# Substitutions in a Minibinder Against an Acyl Carrier Protein

The target is an acyl carrier protein from Enterococcaceae; the sequence may be one domain of it: MTREEVLQKVAKIISNHFDIEADQVTDQLNIKDDLNADSISVMEFVLELEDEFGTEISDEDAEKIETVGAAVDYIVSNS

The starting design, a minibinder of 85 residues: MSRAEFIEDMRELLERIADFYERNGNERGYRATLRLLEELENVPNSRRSKWQFMYRVFRVVYRSDDRELKREVREELSEIWDQVQ

Folding the sequences together gives this model.
Amino acid sequence: MTREEVLQKVAKIISNHFDIEADQVTDQLNIKDDLNADSISVMEFVLELEDEFGTEISDEDAEKIETVGAAVDYIVSNS
Amino acid sequence: MSRAEFIEDMRELLERIADFYERNGNERGYRATLRLLEELENVPNSRRSKWQFMYRVFRVVYRSDDRELKREVREELSEIWDQVQ
Repeated sequence: MTREEVLQKVAKIISNHFDIEADQVTDQLNIKDDLNADSISVMEFVLELEDEFGTEISDEDAEKIETVGAAVDYIVSNS
Repeated sequence: MSRAEFIEDMRELLERIADFYERNGNERGYRATLRLLEELENVPNSRRSKWQFMYRVFRVVYRSDDRELKREVREELSEIWDQVQ
């Protein structure tokens, strides 16, 4: 799976959880700050990433996922 | 919220989750919840560590077939986190 394919899937997941269209999602988007997301919604997002990509995301790594780009990089590095 | 208050609120939540899994015969969920109860008293008094622990708690119920359990846990975690700030 290419980085761009991962980004497209992550953007879709983001559009399902937050008020933003998938084509507006960029690497630099800060999930908490730019989407006004509460922390529990961020936890849900990360748990859905686990489901979509079939990978476990540790609590330490989940806490470090602040931007869409960080999420995508994590998945590319761990898939 | 003080460290002691965080631990007490999280203990009460985890005990409810454990009781639910025990009553429903979910051995895997029950044991995962008991491990979190054992670790709770060692959670450092920092926002980061509390967030990380709550994430692990939410994971225990996230894939549960019981939507009410997941909703109740989500609401309680949100209330606790609001107090952690």

Every structure and binding effect described here is computed rather than measured: plausible, perhaps, but still a prediction.

## F58M, R59L, Y62K and S78L

What happens when four binder residues change together? On helix 3, F58 packs against the target's I40, M43, E44 and L47. R59 forms salt bridges with E50 and E56 and an H-bond to the backbone of I57, while Y62 covers E44 and L47. On helix 4, S78 only grazes I40.

Predicted affinity falls steeply, and the template stays as it was. The model gives no reliable placement for this design, so its new contacts can't be read. Losing R59's positive charge beside two acids may contribute, but the four effects can't be separated.

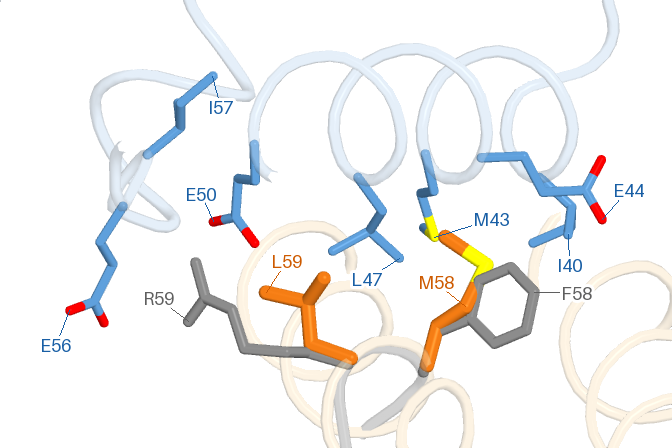
Close-up of F58M and R59L laid onto the earlier design's pose, with the old side chains gray, the new ones orange and the target's I40, M43, E44, L47, E50, E56 and I57 blue. Dashes in these pictures mark polar contacts in a single prediction; the text counts only contacts that most of the models share.

## Y55W

Y55, in the middle of helix 3, packs on the target's M43, V46, L47, D59 and A62. It also H-bonds to E50 and to the backbone of I57. How does a larger aromatic ring do here?

The substitution is predicted to be very damaging, and it is not kept. W55 still packs on the same five residues, but both H-bonds are gone. Nearby, W51 gives up A62 and E63 for S39 and I40. The lost H-bonds probably matter, though the bulkier ring may also disturb its neighbors.

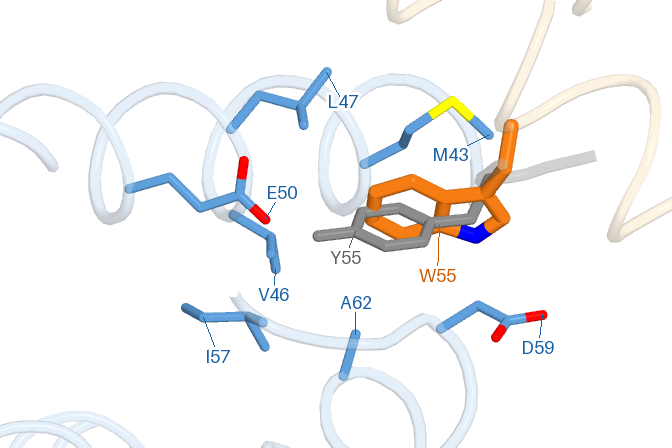
Close-up of Y55W with the target's M43, V46, L47, E50, I57, D59 and A62.

## R48K and F58Y

R48, at the start of helix 3, packs on the target's E63 and forms a salt bridge with it. F58 lies among I40, M43, E44 and L47. What do a shorter positive residue at 48 and an added hydroxyl at 58 do together?

The pair is predicted to be advantageous, and both substitutions enter the template. K48 still packs on E63 but without the salt bridge. Y58 keeps I40, E44 and L47 and gains an H-bond to E44. That polar contact is a likely source of the gain, although the pair was not split.

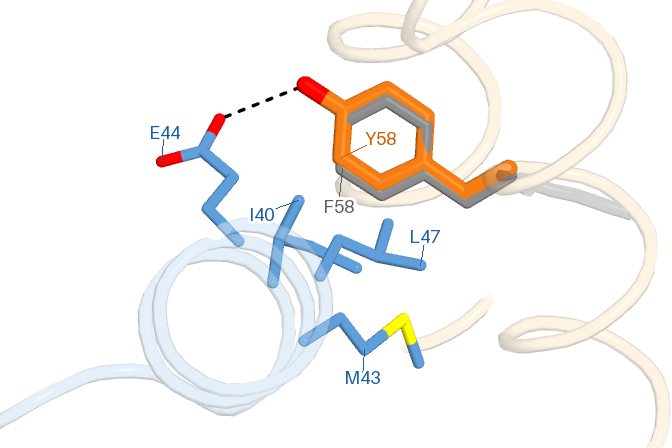
Close-up of F58Y with the target's I40, M43, E44 and L47.

## Q52F, Y55F, Y58V and L77Y

Q52 packs on the target's D59, E60 and E63. Y55 combines broad packing with H-bonds to E50 and the I57 backbone, and Y58 packs on I40, E44 and L47 while H-bonding to E44. L77, on helix 4, lies at the edge of I40. Does a more hydrophobic helix 3, with a new tyrosine at 77, suit this surface?

Predicted affinity drops sharply, so none of the four is carried forward. The modelled pose is too uncertain to show what replaces the old contacts. Removing two tyrosine hydroxyls from polar partners could be part of the cause, but no single change can be blamed.

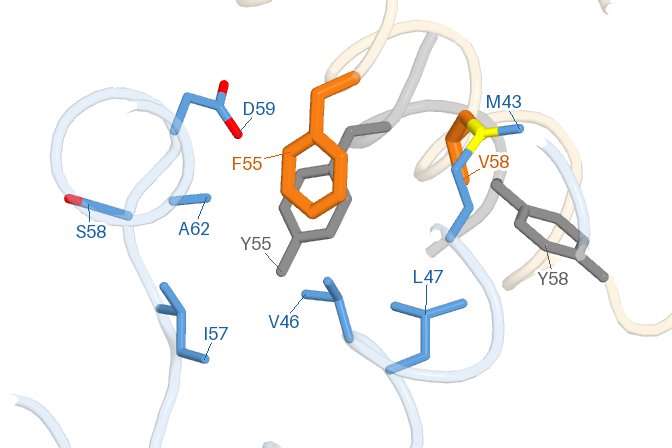
Close-up of Y55F and Y58V with the target's M43, V46, L47, I57, S58, D59 and A62.

## R59Q, R63I, R74A and S78E

Three of the binder's arginines face target acids: R59 meets E50 and E56, R63 in the loop after helix 3 meets E50 and D51, and R74 on helix 4 meets D38 and E44. S78 sits near I40. What if the arginines become neutral and S78 becomes acidic?

This combination is predicted to be severely harmful, and the template is unchanged. Again the complex has no trustworthy placement, so the new contacts remain unknown. The loss of three positive charges opposite acids offers a reasonable explanation for the group, not for any one member.

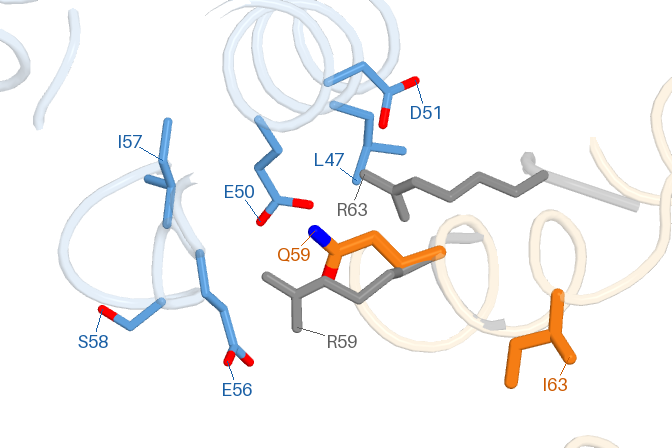
Close-up of R59Q and R63I laid onto the earlier design's pose, with the target's L47, E50, D51, E56, I57 and S58.

## Y55F and R59T

Here Y55 loses only its hydroxyl, while R59 becomes a small, neutral threonine. Both old residues H-bond to the backbone of the target's I57, and both reach E50. Can packing alone carry these positions?

Predicted affinity falls, and neither substitution is kept. F55 retains all of its packing on M43, V46, L47, D59 and A62 but none of its H-bonds. T59 touches only L47. The lost polar and charged contacts fit the decline, though the two contributions remain mixed.

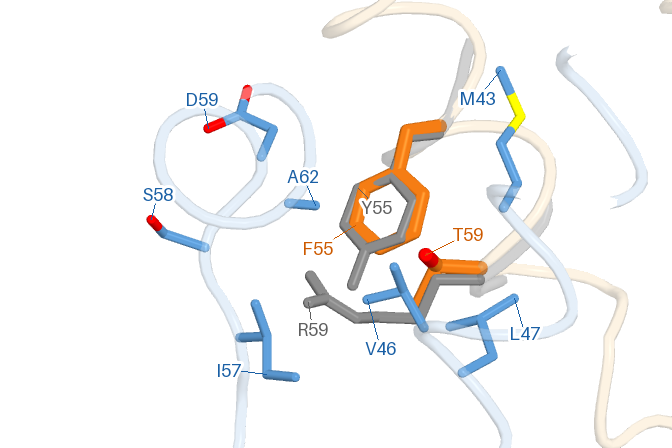
Close-up of Y55F and R59T with the target's M43, V46, L47, I57, S58, D59 and A62.

## Y62F

Y62, near the end of helix 3, packs on the target's E44 and L47 and H-bonds to E48. How much does its hydroxyl matter?

Little, it seems: the substitution is predicted to be harmless, leaving affinity about level, and Y62 remains in the template. F62 still packs on E44 and L47 but no longer H-bonds to E48. The aromatic ring probably does more here than that one H-bond.

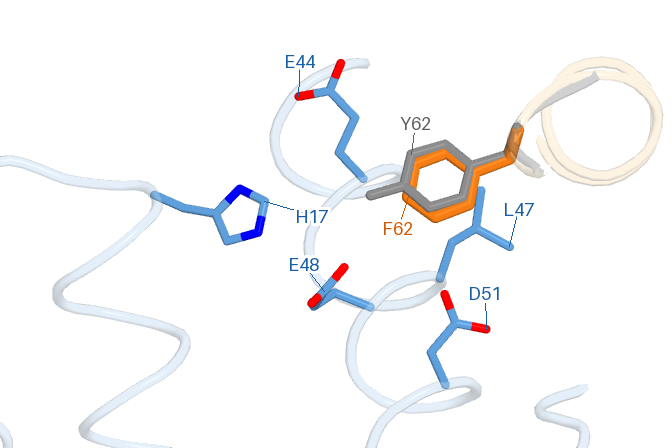
Close-up of Y62F with the target's H17, E44, L47, E48 and D51.

## Q52R

Q52 packs on the target's D59, E60 and E63, all acidic. What does a longer, positively charged side chain do in its place?

Predicted affinity rises, and R52 joins the template. It keeps all three packing contacts and adds a salt bridge with D59, while K48 gains one with E63. Charge attraction may help, but the greater reach of arginine could matter too.

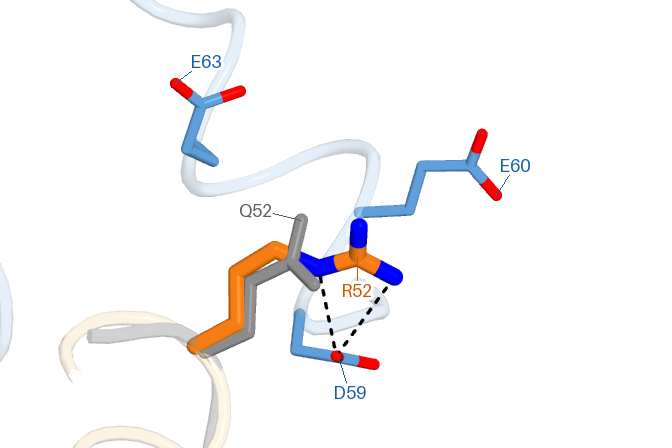
Close-up of Q52R with the target's D59, E60 and E63.

## K50A

K50 is on helix 3 but has no steady contact with the target. What follows from trimming it to alanine?

The substitution is predicted to be tolerated, with no clear change in affinity; K50 stays. A50 also makes no steady target contact. The salt bridge between K48 and E63 disappears from the model, apparently at little cost. A residue facing away from the target would be expected to have a small effect.

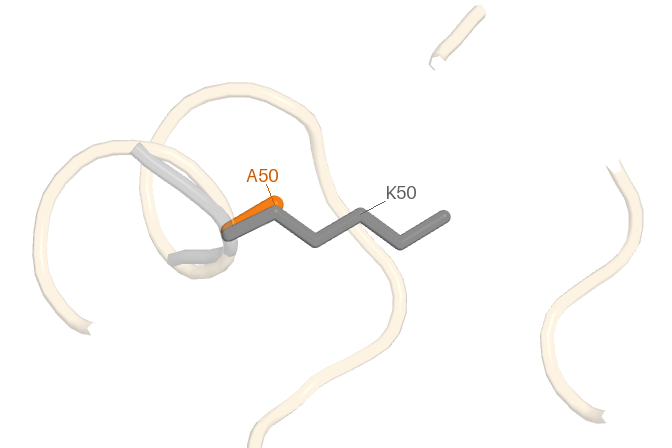
Close-up of K50A, where no target residue is close enough to be drawn.

## M54R, R56K, R63K and L77I

M54 lies near the target's I40 and M43, R56 packs on D59, and L77 skirts I40. R63 forms salt bridges with E50 and D51 and H-bonds to the backbone of L47. What does this set do, given that two of its changes keep a positive charge?

It is predicted to be strongly damaging, and the template stands. R54 packs on M43, K56 still packs on D59, and I77 now packs on I40. K63, however, is only marginally in contact with E50 and D51, and Y55 loses its H-bond to E50. The shorter lysine at 63 may reach its acids less well, but the cause can't be assigned within the group.

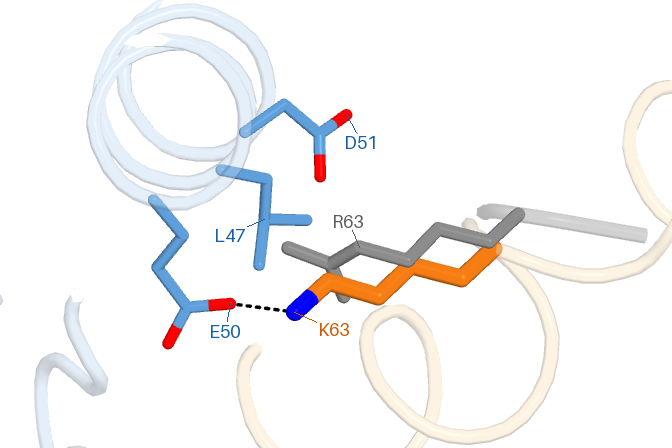
Close-up of R63K with the target's L47, E50 and D51.

## R52M

R52 packs on the target's D59, E60 and E63 and has a salt bridge with D59. Does the position still work with an uncharged, flexible side chain?

Yes, according to the model: R52M is predicted to be tolerated, with affinity about the same, and R52 is retained. M52 packs on the same three residues without the salt bridge, and K48 loses its own with E63. Packing by a long side chain may therefore count for more here than charge.

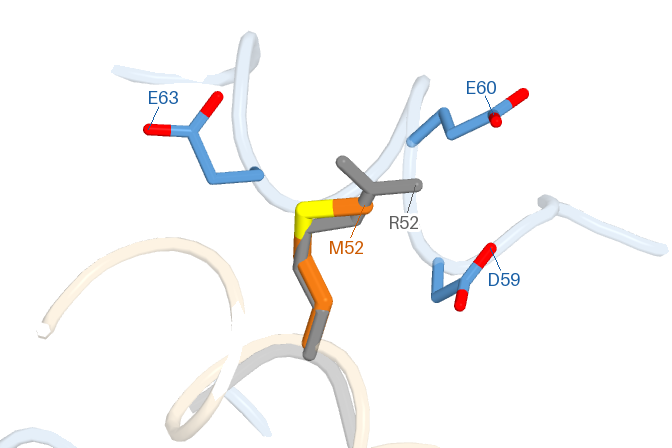
Close-up of R52M with the target's D59, E60 and E63.

## R59E

R59 packs on the target's L47, forms salt bridges with E50 and E56, and H-bonds to the backbone of I57. What if its charge is reversed?

The predicted loss of affinity is large, and R59 stays. No dependable pose emerges, so E59's contacts can't be described. Since this is the only substitution, the effect belongs to position 59. Repulsion between the new acid and the target's two glutamates is the likely reason.

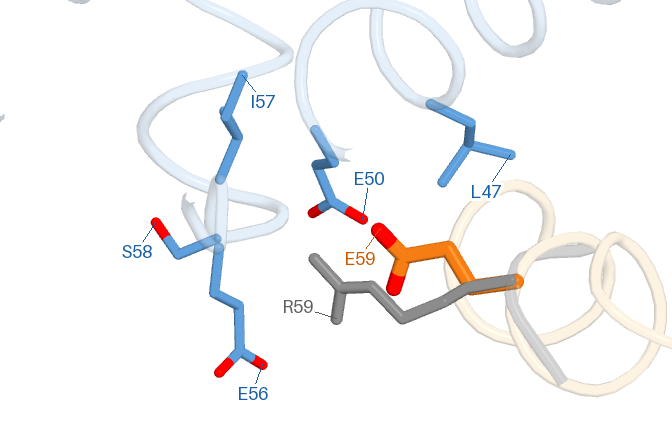
Close-up of R59E laid onto the earlier design's pose, with the target's L47, E50, E56, I57 and S58.

## Y62N and R63N

Y62 packs on the target's E44 and L47 and H-bonds to E48. Next to it, R63 forms salt bridges with E50 and D51 and an H-bond to the backbone of L47. Are two small polar residues enough at this end of the interface?

The pair is predicted to be very harmful and is not adopted. N62 packs only on L47, and N63 has no steady target contact; L77 gains packing on I40. Losing both an aromatic ring and a positive charge fits the result, but their shares are unknown.

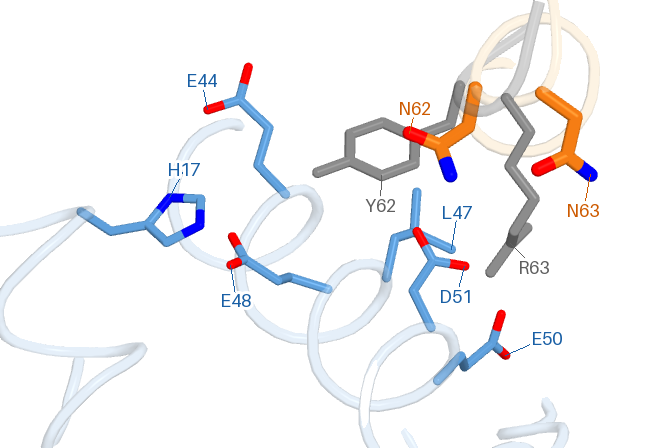
Close-up of Y62N and R63N with the target's H17, E44, L47, E48, E50 and D51.

## Y62H and D82A

Now Y62 becomes a smaller aromatic residue, and D82, on helix 4 without steady target contact, becomes alanine. How does the pair compare with the template?

Together the substitutions are predicted to be harmless: affinity is about unchanged, and neither is carried forward. H62 packs on L47 and E48 and H-bonds to D51, while R63 loses its H-bond to the L47 backbone. A82 still touches nothing steadily. The new contacts at 62 may make up for the old ones.

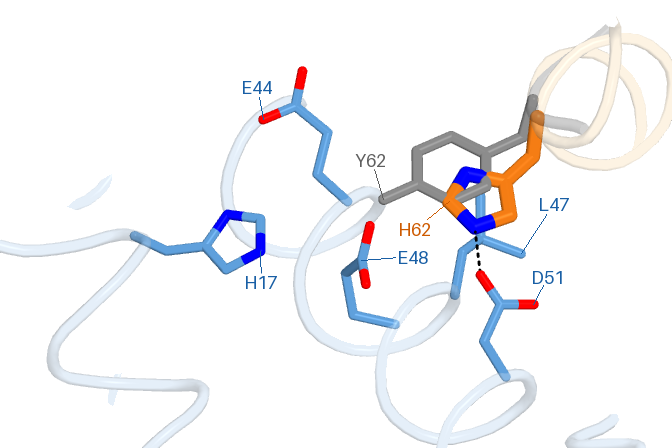
Close-up of Y62H with the target's H17, E44, L47, E48 and D51.

## R59S

Position 59 is changed alone again, this time to a small, neutral serine. What becomes of R59's packing on L47, its salt bridges with E50 and E56, and its H-bond to the I57 backbone?

Predicted affinity falls, so the arginine remains. S59 makes only slight contact with L47, and the polar contacts are gone. Y62 gains packing on E48, while R47 comes close to the target's K32, a like charge. Serine is probably too short, and lacks the charge, to replace arginine.

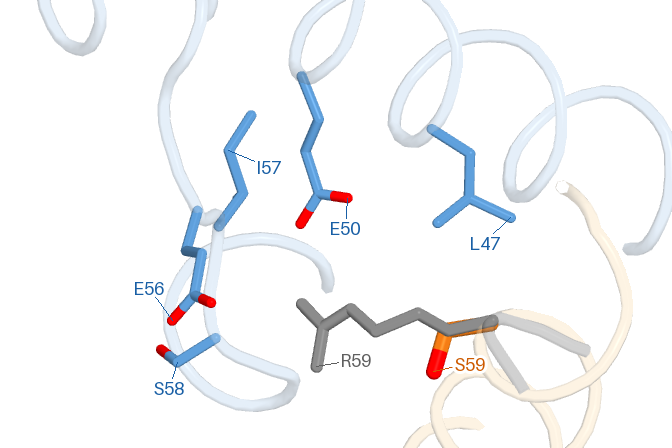
Close-up of R59S with the target's L47, E50, E56, I57 and S58.

## S78K

S78, on helix 4, sits at the fringe of the target's I40. Does a long, positive side chain change much here?

No: the substitution is predicted to be tolerated, with affinity about level, and S78 stays. K78 comes near D38 and I40 without firm contact, and R63 loses its H-bond to the L47 backbone. Such weak contact is consistent with a small effect.

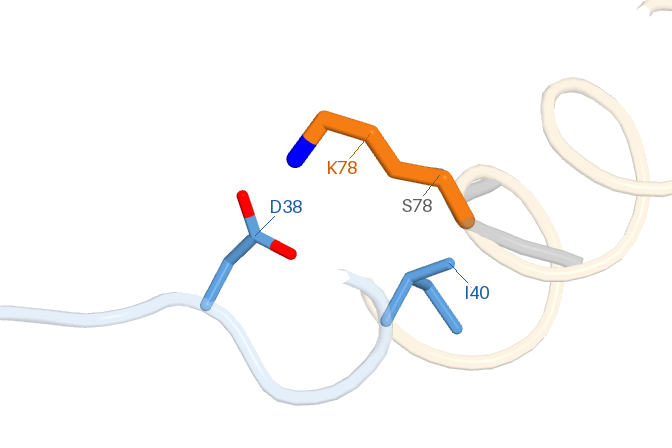
Close-up of S78K with the target's D38 and I40.

## R56H and S78D

R56 packs on the target's D59 from helix 3, and S78 lies near I40 from helix 4. What is the effect of histidine at 56 with an acid at 78?

The pair is predicted to be highly damaging, and the template is unchanged. H56 still packs on D59 and even H-bonds to it, whereas D78 sits close to D38, another acid. Repulsion there may contribute, but the contacts don't fully explain so large a fall.

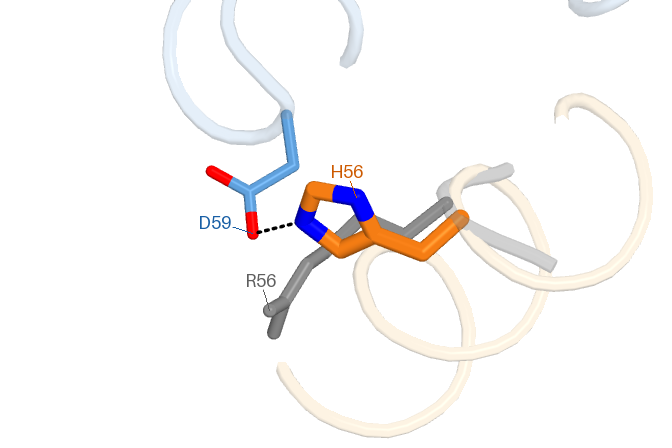
Close-up of R56H with the target's D59.

## R59K, Y62W, W81M and D82A

R59 and Y62 are back in question: one becomes a different positive residue, the other a larger aromatic. On helix 4, W81, which packs on and H-bonds to the target's S39, becomes methionine, and D82, without steady contact, becomes alanine. What does the set do?

It is predicted to be helpful, and all four substitutions enter the template. K59 keeps every contact listed for R59. W62 packs on E44, L47 and E48 and H-bonds to D51, and M81 still packs on S39. Some contacts vanish, including R63's salt bridge with E50. The wider aromatic surface at 62 is a plausible contributor, not a proven one.

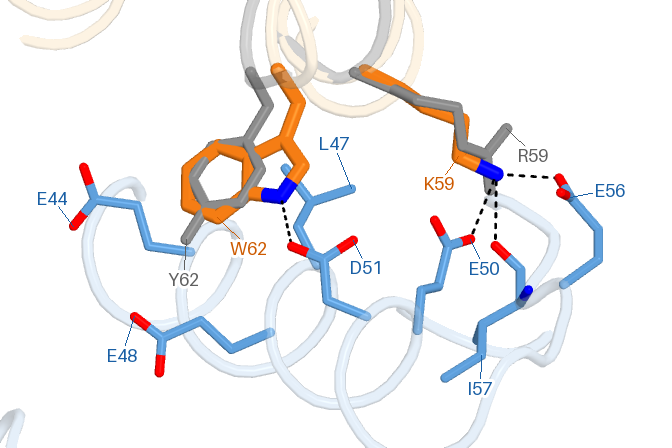
Close-up of R59K and Y62W with the target's E44, L47, E48, E50, D51, E56 and I57.

## R52H and R74E

R52 packs on the target's D59, E60 and E63 and has a salt bridge with D59. R74, on helix 4, packs on I40 and E44 and pairs with E44. What follows from histidine at 52 and a reversed charge at 74?

Predicted affinity falls, and both arginines stay. H52 keeps its packing and H-bonds to D59 and E63, but E74 now sits close to E44. Y55 also loses its H-bond to E50. Repulsion between the two glutamates is a likely factor, though the pair leaves each share open.

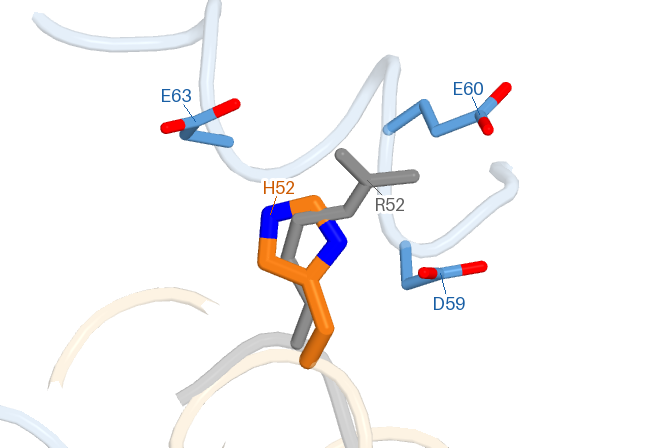
Close-up of R52H with the target's D59, E60 and E63.

## The best design

The best design is the template as it now stands. It carries R48K, Q52R, F58Y, R59K, Y62W, W81M and D82A, and its predicted affinity is far above that of the starting design: MSRAEFIEDMRELLERIADFYERNGNERGYRATLRLLEELENVPNSRKSKWRFMYRVYKVVWRSDDRELKREVREELSEIMAQVQ

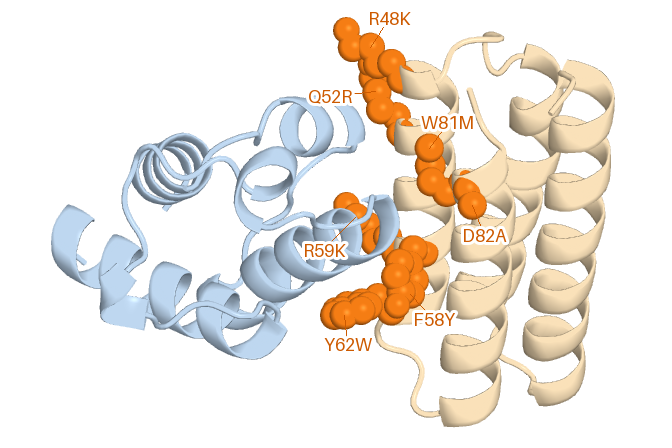
The whole final complex, with the target pale blue, the binder pale orange and the side chains that differ from the start as orange spheres.

## What this target wants from a binder

The predictions favor a helix 3 that combines aromatic packing with positive charge, matching a target surface where M43, V46 and L47 lie among many acids.

Position 55 favors tyrosine. Tryptophan alone does much worse, and phenylalanine fell in a pair, so packing without the H-bonds appears insufficient. Position 59 needs a long, positive side chain: glutamate and serine each fail alone, while lysine appears in a successful group. Position 62 favors an aromatic ring. Phenylalanine is tolerated, and tryptophan belongs to that same successful group. At 58, tyrosine arrived in a favorable pair, but its own effect was not isolated.

Position 52 favors a long side chain over D59, E60 and E63. Arginine improves on glutamine, yet methionine matches arginine, so charge is not clearly required. Arginines at 63 and 74 face acids and are sensible to keep, although their replacements were tested only in groups. W51 packs on M43, A62 and E63 in the final model, but was never varied.

What should be avoided? Above all, an acid at 59; acids at 74 and 78 are also suspect, though they were tested only alongside other changes. Small or neutral replacements for the charged residue at 59 are poor choices too. Positions with little or no target contact, such as 50, leave more freedom: K50A and S78K are both predicted to be harmless.